User: The target is a single-strand binding family protein from Achromobacter.

Target sequence: MAMRSEMGGNVLTNPVLKTVKVKGEDRQICELRVMCADYKSDGNGGYVQDDVRTFPVQVTIWHEGTAKRVYEVVRVGASVTVVGTTYARPWVNEQSNQAEAGMCMDAERVTLGLQRVESVQYRAKAQPEAPKASDTAPAAI

Starting binder: DLDIDYENMTLDEMEDYFLEEFGFDEDDEDVRDFFAILKSSSYSKLVAYRSMKSYFRAEKEERRRLQ

Folding the sequences together gives this model.
């Protein structure tokens, strides 16, 4: 991997599933945009956003199982951590006629942060009997 | 970037500019969710502008590729 990174941020777009061809076979991938934010001291024991280090990142999940799960669970406003390969994609801004670069990431792992979660419901374990309420997480009924 | 004077615009004015310039439907739920999160967050005008430009650039590329 040329540049492996770990990024924390907030989701800007709802995930989208797309069908692409990989070696002649259809595969579903997931795309979303994440605002990678960084912070700096405000001089008073607090923090403010560092505009120079706060950028949108285009995230692509190539693993079909992970792509589907991200599509099902992750929404605009979610807090996430993404681990994967980071690269710059150059483009020409036709309005300014200048070259620019977009930050992109091929995600290996996406982890949902709890900061904006109100409740969770866990999938039932493979059991011969229906789950009871005691099998659920305390914060999720 | 200097292609518009974003520092002297409100976020609503920036939204209107990008919707018109790139021909997007303001009633599209994904487009509305994107602008809603940017406007409800504490991002600076620079960061918001950077994100709007990146979003619509990617969408313009996707539209051209599908045609």
């Amino acid at each position: 991997m040329a540049m492996r990174s770990e990024m924390g941020g907030n989701v800007l777009t709802n995930p989208v599933l797309k069908t692409v061809k990989v070696k002649g076979e259809d595969r579903q991938i997931c795309e979303l945009r994440v605002m990678c934010a960084d912070y700096k001291s405000d001089g008073n024991g607090g923090y403010v956003q560092d505009d120079v280090r706060t950028f949108p990142v285009q995230v692509t999940i190539w693993h079909e199982g992970t792509a589907k799960r991200v599509y099902e669970v992750v929404r605009v406003g979610a807090s996430v951590t993404v681990v994967g390969t980071t690269y710059a994609r150059p483009w020409v801004n036709e309005q300014s006629n200048q070259a620019e670069a977009g930050m992109c990431m091929d995600a290996e792992r996406v982890t949902l942060g709890l900061q904006r979660v109100e409740s969770v419901q866990y999938r039932a374990k493979a059991q011969p009997e229906a789950p009871k309420a005691s099998d659920t997480a305390p914060a999720a009924i | 970037d200097l292609d518009i004077d974003y520092e002297n615009m409100t976020l609503d004015e920036m939204e209107d500019y990008f919707l018109e310039e790139f021909g997007f439907d303001e009633d599209d739920e994904d487009v509305r969710d994107f602008f809603a999160i940017l406007k409800s967050s504490s991002y600076s005008k620079l960061v918001a502008y950077r994100s709007m430009k990146s979003y619509f650039r990617a969408e313009k590329e996707e539209r051209r590729r599908l045609q």

Model: All structures and effects here are computed by comparing predicted interfaces, and none is measured.

User: The first round is S40D/Y55F. Binder S40 has no steady target contact, while Y55 rests against the target's T13 and R33. What happens?

Model: Predicted binding is sharply reduced, and the model cannot place the binder with confidence. There are no reliable new contacts to explain this, and neither edit can be singled out. The starting design remains the reference.

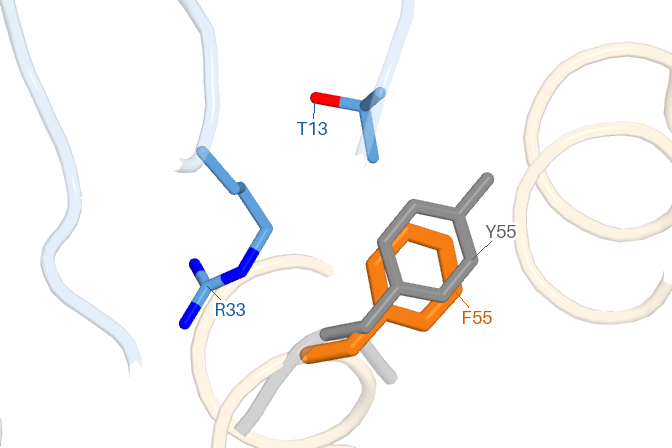
Y55F near target T13 and R33, with the old side chain gray, the new one orange and target residues blue. These views use one predicted model apiece and draw its polar contacts as dashes; the text follows the consensus of the predictions, so the two can differ.

User: What about V47A? This helix 3 valine touches target M35, D51 and T54.

Model: A large predicted loss, again without a trustworthy pose. Alanine is probably too small to fill the space against those residues.

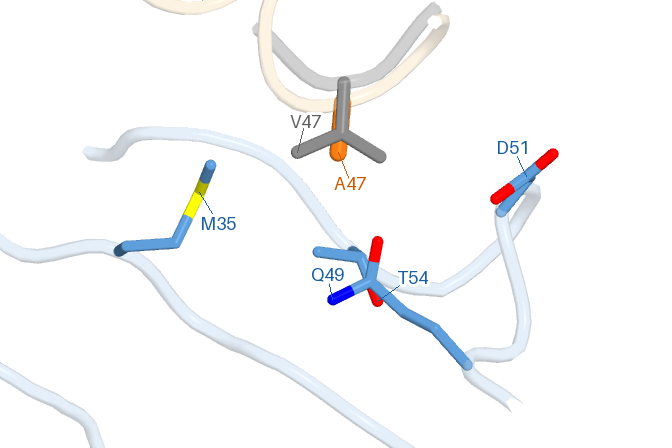
V47A with target M35, Q49, D51 and T54.

User: Next is I37M/S40D/S54E/Y55F. Besides positions 40 and 55, it alters I37, which lies against target L12, V76 and G77, and S54, which hydrogen-bonds to target R33.

Model: The modelled interface improves greatly, and this becomes the reference. The binder shifts, giving up its hydrogen bonds from D3 to target N93 and from D33 to target N14. M37 now reaches target N10, G77 and R116, and F55 settles on V76. D40 forms a salt bridge with the target's R116, and E54 with its R33.

Pairing acids with arginines plausibly helps, though no single edit can take the credit. S40D/Y55F gave a predicted loss on its own, so its effect seems to depend on the accompanying edits.

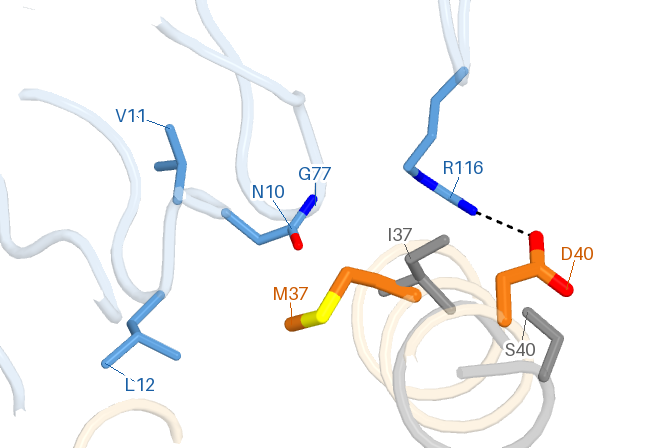
I37M and S40D near target N10, V11, L12, G77 and R116, with the old binder laid onto the new pose.

User: And S41N? In helix 2, S41 makes a backbone hydrogen bond with target Y39.

Model: It is predicted to be beneficial and joins the reference. N41 keeps that bond and adds one to target N10, probably because its longer amide side chain can reach a partner that serine cannot.

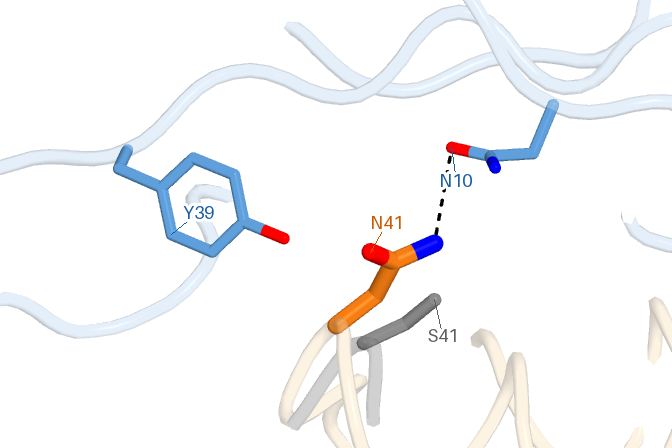
S41N with target N10 and Y39.

User: Consider D30L/D40Y/E54L/E59V. Binder D30 contacts target N14, R75 and V76. D40 and E54 pair with the target's R116 and R33, and E59 hydrogen-bonds to its N14.

Model: The modelled interaction gets much weaker. L30, Y40 and L54 still touch the target, and Y40 bonds to its Q115 backbone, but V59 has no steady partner. The salt bridges and the edited residues' bonds to N14 are gone. Stripping so much polar pairing at once is the likely cost.

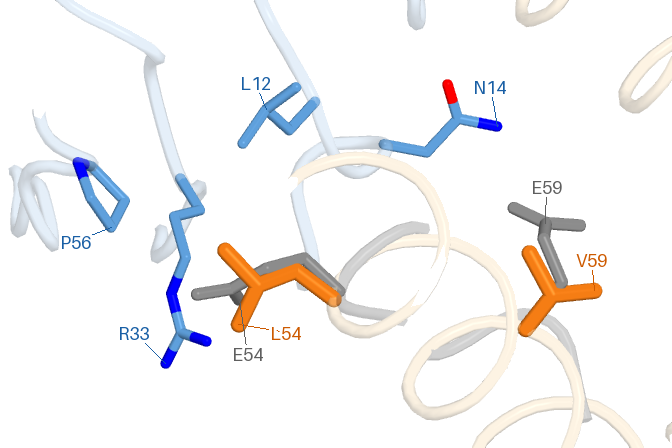
E54L and E59V with target L12, N14, R33 and P56.

User: How does M37T fare? The methionine, in helix 2, lies against target N10 and G77.

Model: Predicted binding drops steeply, and no dependable pose emerges. Short, branched threonine presumably cannot cover the surface that a flexible methionine does.

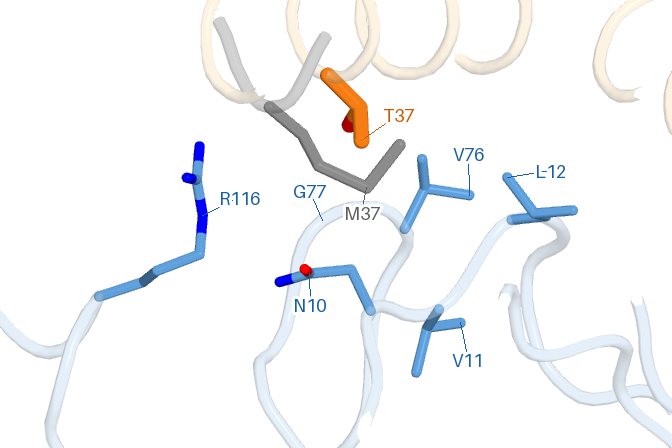
M37T with target N10, V11, L12, V76, G77 and R116.

User: Now D30E/Y43Q/V47T/E54L. D30 and E54 pair with target R75 and R33. The binder's loop residue Y43 sits on target M35 and A37, and V47 on M35, Q49 and T54.

Model: This is predicted to be strongly deleterious, leaving the binder's placement uncertain. Losing the ring at 43 could matter, but the combination hides each edit's effect.

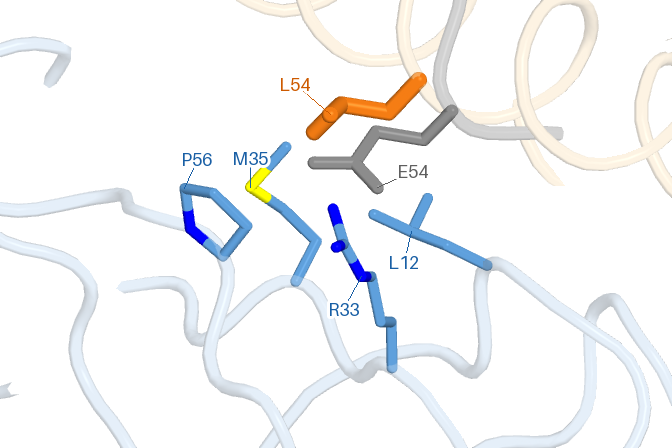
E54L with target L12, R33, M35 and P56.

User: What of F34L/Y43F/L46I/E54W? In that order, the old residues touch the target at V76, at M35 and A37, at D51, and at L12 and R33.

Model: The modelled interface deteriorates badly, with no convincing pose to inspect. Several swaps look conservative, but together they may change the shape too much. The cause stays unresolved.

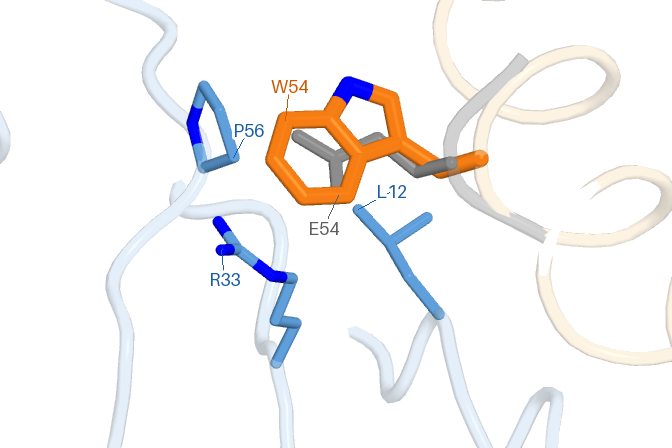
E54W with target L12, R33 and P56.

User: Then Y43W/V47T. Y43 still rests on target M35 and A37, and V47 on M35, Q49 and T54.

Model: Predicted binding is improved, making this the new reference. W43 keeps the tyrosine's contacts, extends to target N10 and Q49, and hydrogen-bonds to Y39. T47 stays against target M35 while hydrogen-bonding to Q49 and D51. Binder N41 loses its backbone bond to target Y39.

The larger ring seems to cover more surface, while threonine keeps valine's shape and offers a hydroxyl to polar neighbours. Either or both could account for the gain.

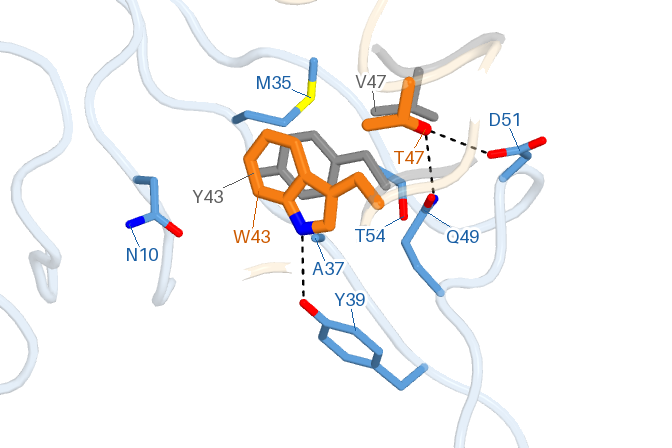
Y43W and V47T with target N10, M35, A37, Y39, Q49, D51 and T54.

User: Take L46I/T47H/S51N/A58M, all in helix 3. L46 touches target D51, T47 bonds to Q49 and D51, S51 grazes L12 and M35, and A58 meets T13.

Model: The predicted loss is large. Binder N51 and M58 contact target L12 and T13, but I46 hardly reaches D51. H47 lacks threonine's hydrogen bonds, and W43 comes off target N10 and A37. A bulky residue at 47 may disturb the neighbouring tryptophan, though this round does not isolate it.

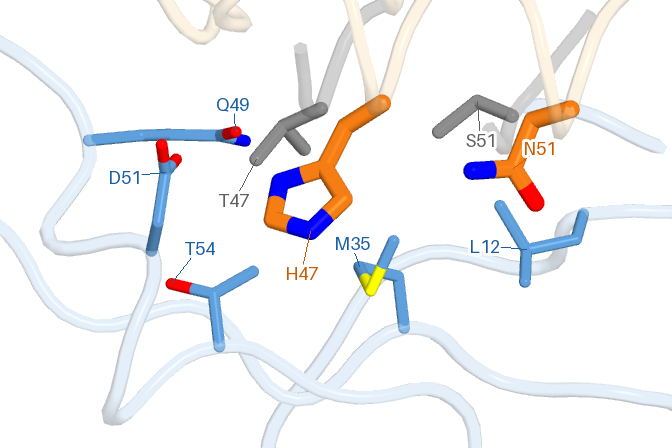
T47H and S51N with target L12, M35, Q49, D51 and T54.

User: What does M37A/R65Y do? M37 now spans target N10, G77 and R116, while R65 only brushes target V16.

Model: It makes the modelled interaction far weaker. A37 in the binder keeps target G77 and R116 but misses N10, T47 loses its bond to target D51, and Y65 finds no lasting contact. Given the M37T result, shortening methionine is the likelier cause.

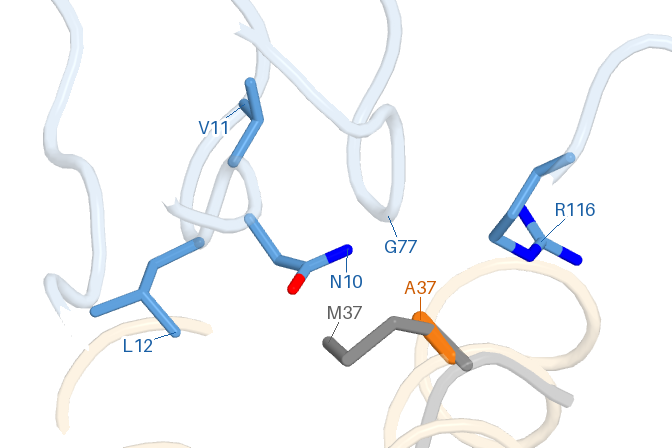
M37A with target N10, V11, L12, G77 and R116.

User: And D40L/S44D? D40 has its salt bridge to target R116, and S44, in the loop, hydrogen-bonds to target Q49 and D51.

Model: Predicted binding is reduced. L40 touches R116 without pairing with its charge. D44 still bonds to Q49 but puts a negative charge beside the target's D51, and W43 slips off target N10 and Q49. Both the missing attraction and the added repulsion could contribute.

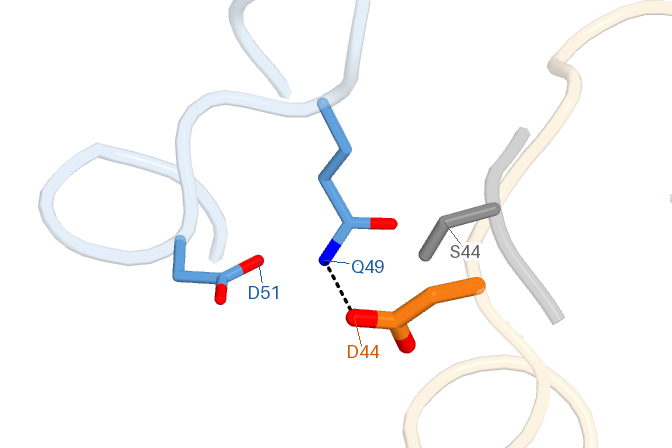
S44D with target Q49 and D51.

User: Next, F55I. This helix 3 phenylalanine leans on target V76.

Model: The modelled interface deteriorates sharply. I55 contacts target L12 instead, binder F34 also leaves V76, and T47 loses its bond to target D51. The ring probably supports a hydrophobic cluster around V76 that a shorter, branched side chain cannot maintain.

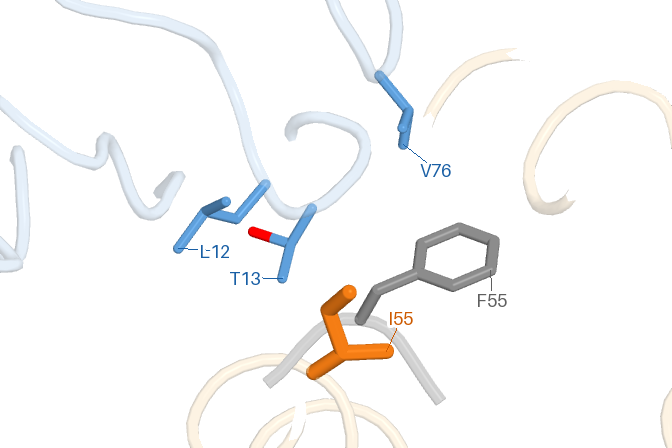
F55I with target L12, T13 and V76.

User: What about E54Y? The glutamate lies against target L12 and R33 and forms a salt bridge with the latter.

Model: Predicted binding is essentially unchanged, so the reference keeps E54. Tyrosine retains contact with L12 and R33 and adds target P56. That extra packing may offset the lost salt bridge, which suggests a charge is not essential here.

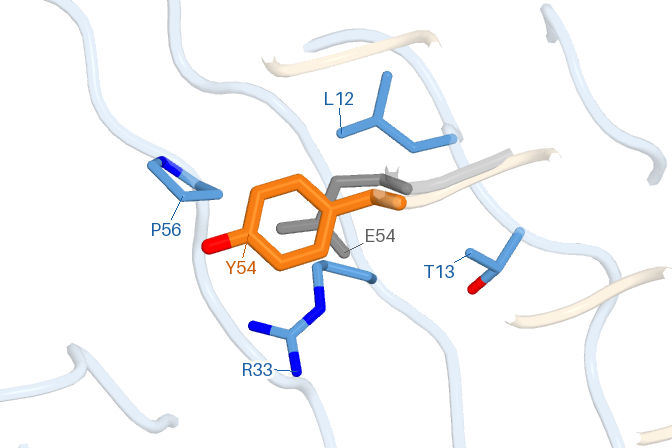
E54Y with target L12, T13, R33 and P56.

User: Now D40Y/W43T. D40 pairs with target R116, and W43 contacts target N10, M35, A37, Y39 and Q49.

Model: The pair is predicted to be highly deleterious. Y40 lies on R116 with no salt bridge, and T43 keeps only Q49. Uncovering the surface beneath tryptophan is a likely cause, although the lost charge may share in it.

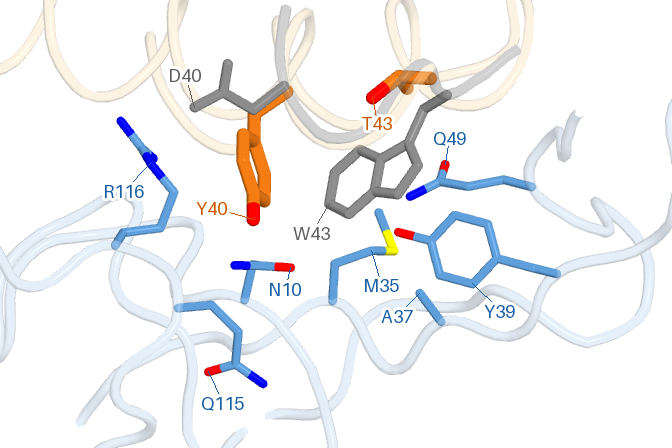
W43T and D40Y with target N10, M35, A37, Y39, Q49, Q115 and R116.

User: How about N41H/E54D/F55M/E59Y? N41 bonds to target N10, E54 pairs with R33, F55 touches V76, and E59 skims N14.

Model: Predicted binding falls a long way, and the model settles on no reliable arrangement. Removing the amide at 41 or the ring at 55 would fit earlier rounds, but no new contacts are available to check either idea.

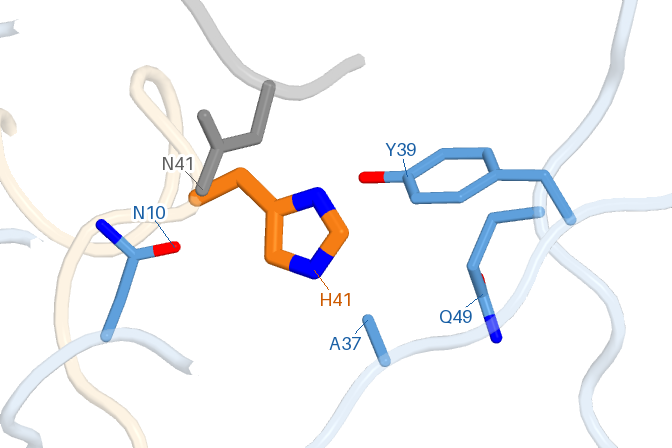
N41H near target N10, A37, Y39 and Q49, with the variant laid onto the earlier design's pose.

User: What happens with M37S? The reference methionine touches target N10, G77 and R116.

Model: A large predicted loss follows. Like alanine, serine keeps G77 and R116 but falls short of N10, and binder T47 again loses its bond to target D51. Side-chain reach appears to matter.

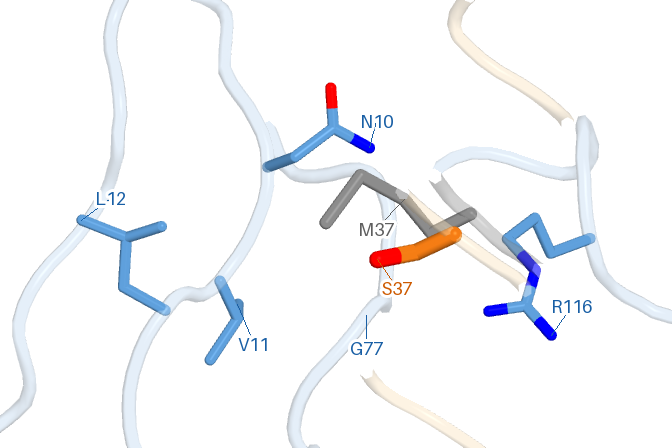
M37S with target N10, V11, L12, G77 and R116.

User: And M37H, replacing that same methionine against target N10, G77 and R116?

Model: The modelled interaction weakens greatly, and the pose becomes uncertain. Size alone seems insufficient, as a rigid, polar ring probably cannot follow this surface the way methionine does.

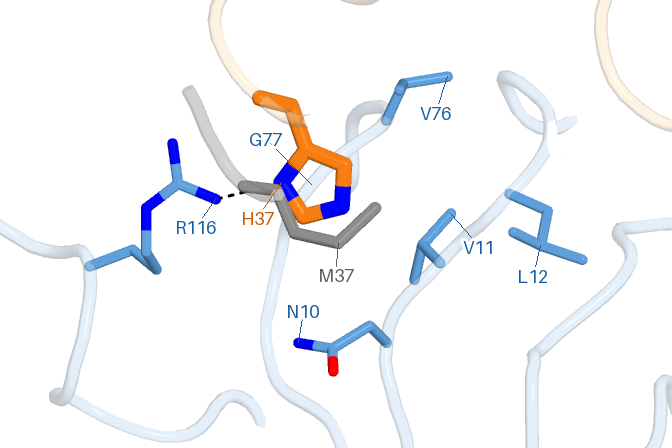
M37H with target N10, V11, L12, V76, G77 and R116.

User: Which design comes out best, and what does this target want from a binder?

Model: The best carries I37M/S40D/S41N/Y43W/V47T/S54E/Y55F. Its modelled interface is confident, and its predicted binding is greatly improved over the start.

Final binder: DLDIDYENMTLDEMEDYFLEEFGFDEDDEDVRDFFAMLKDNSWSKLTAYRSMKEFFRAEKEERRRLQ

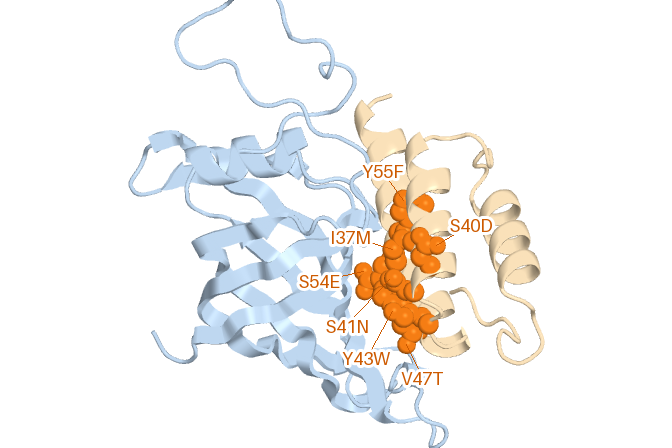
The whole final complex, with the target pale blue, the binder pale orange and side chains that differ from the start as orange spheres.

The predictions favor a long, flexible, nonpolar methionine at binder position 37, across target N10, G77 and R116, and an aromatic ring at 55, joining F34 on target V76. Asparagine at 41 supplies a hydrogen bond to target N10. Around target M35, Q49 and D51, they favor tryptophan at 43 together with small hydroxyl-bearing residues at 44 and 47.

Acids at binder positions 30 and 40 complement target R75 and R116, though neither is tested alone. Position 54, facing target R33, accepts glutamate or tyrosine.

The predictions argue against small residues or histidine at 37, isoleucine at 55 and, in the starting pose, alanine at 47. From combined edits, and so less certainly, they also discourage shrinking 43, enlarging 47, placing an acid beside target D51 and removing several salt bridges at once.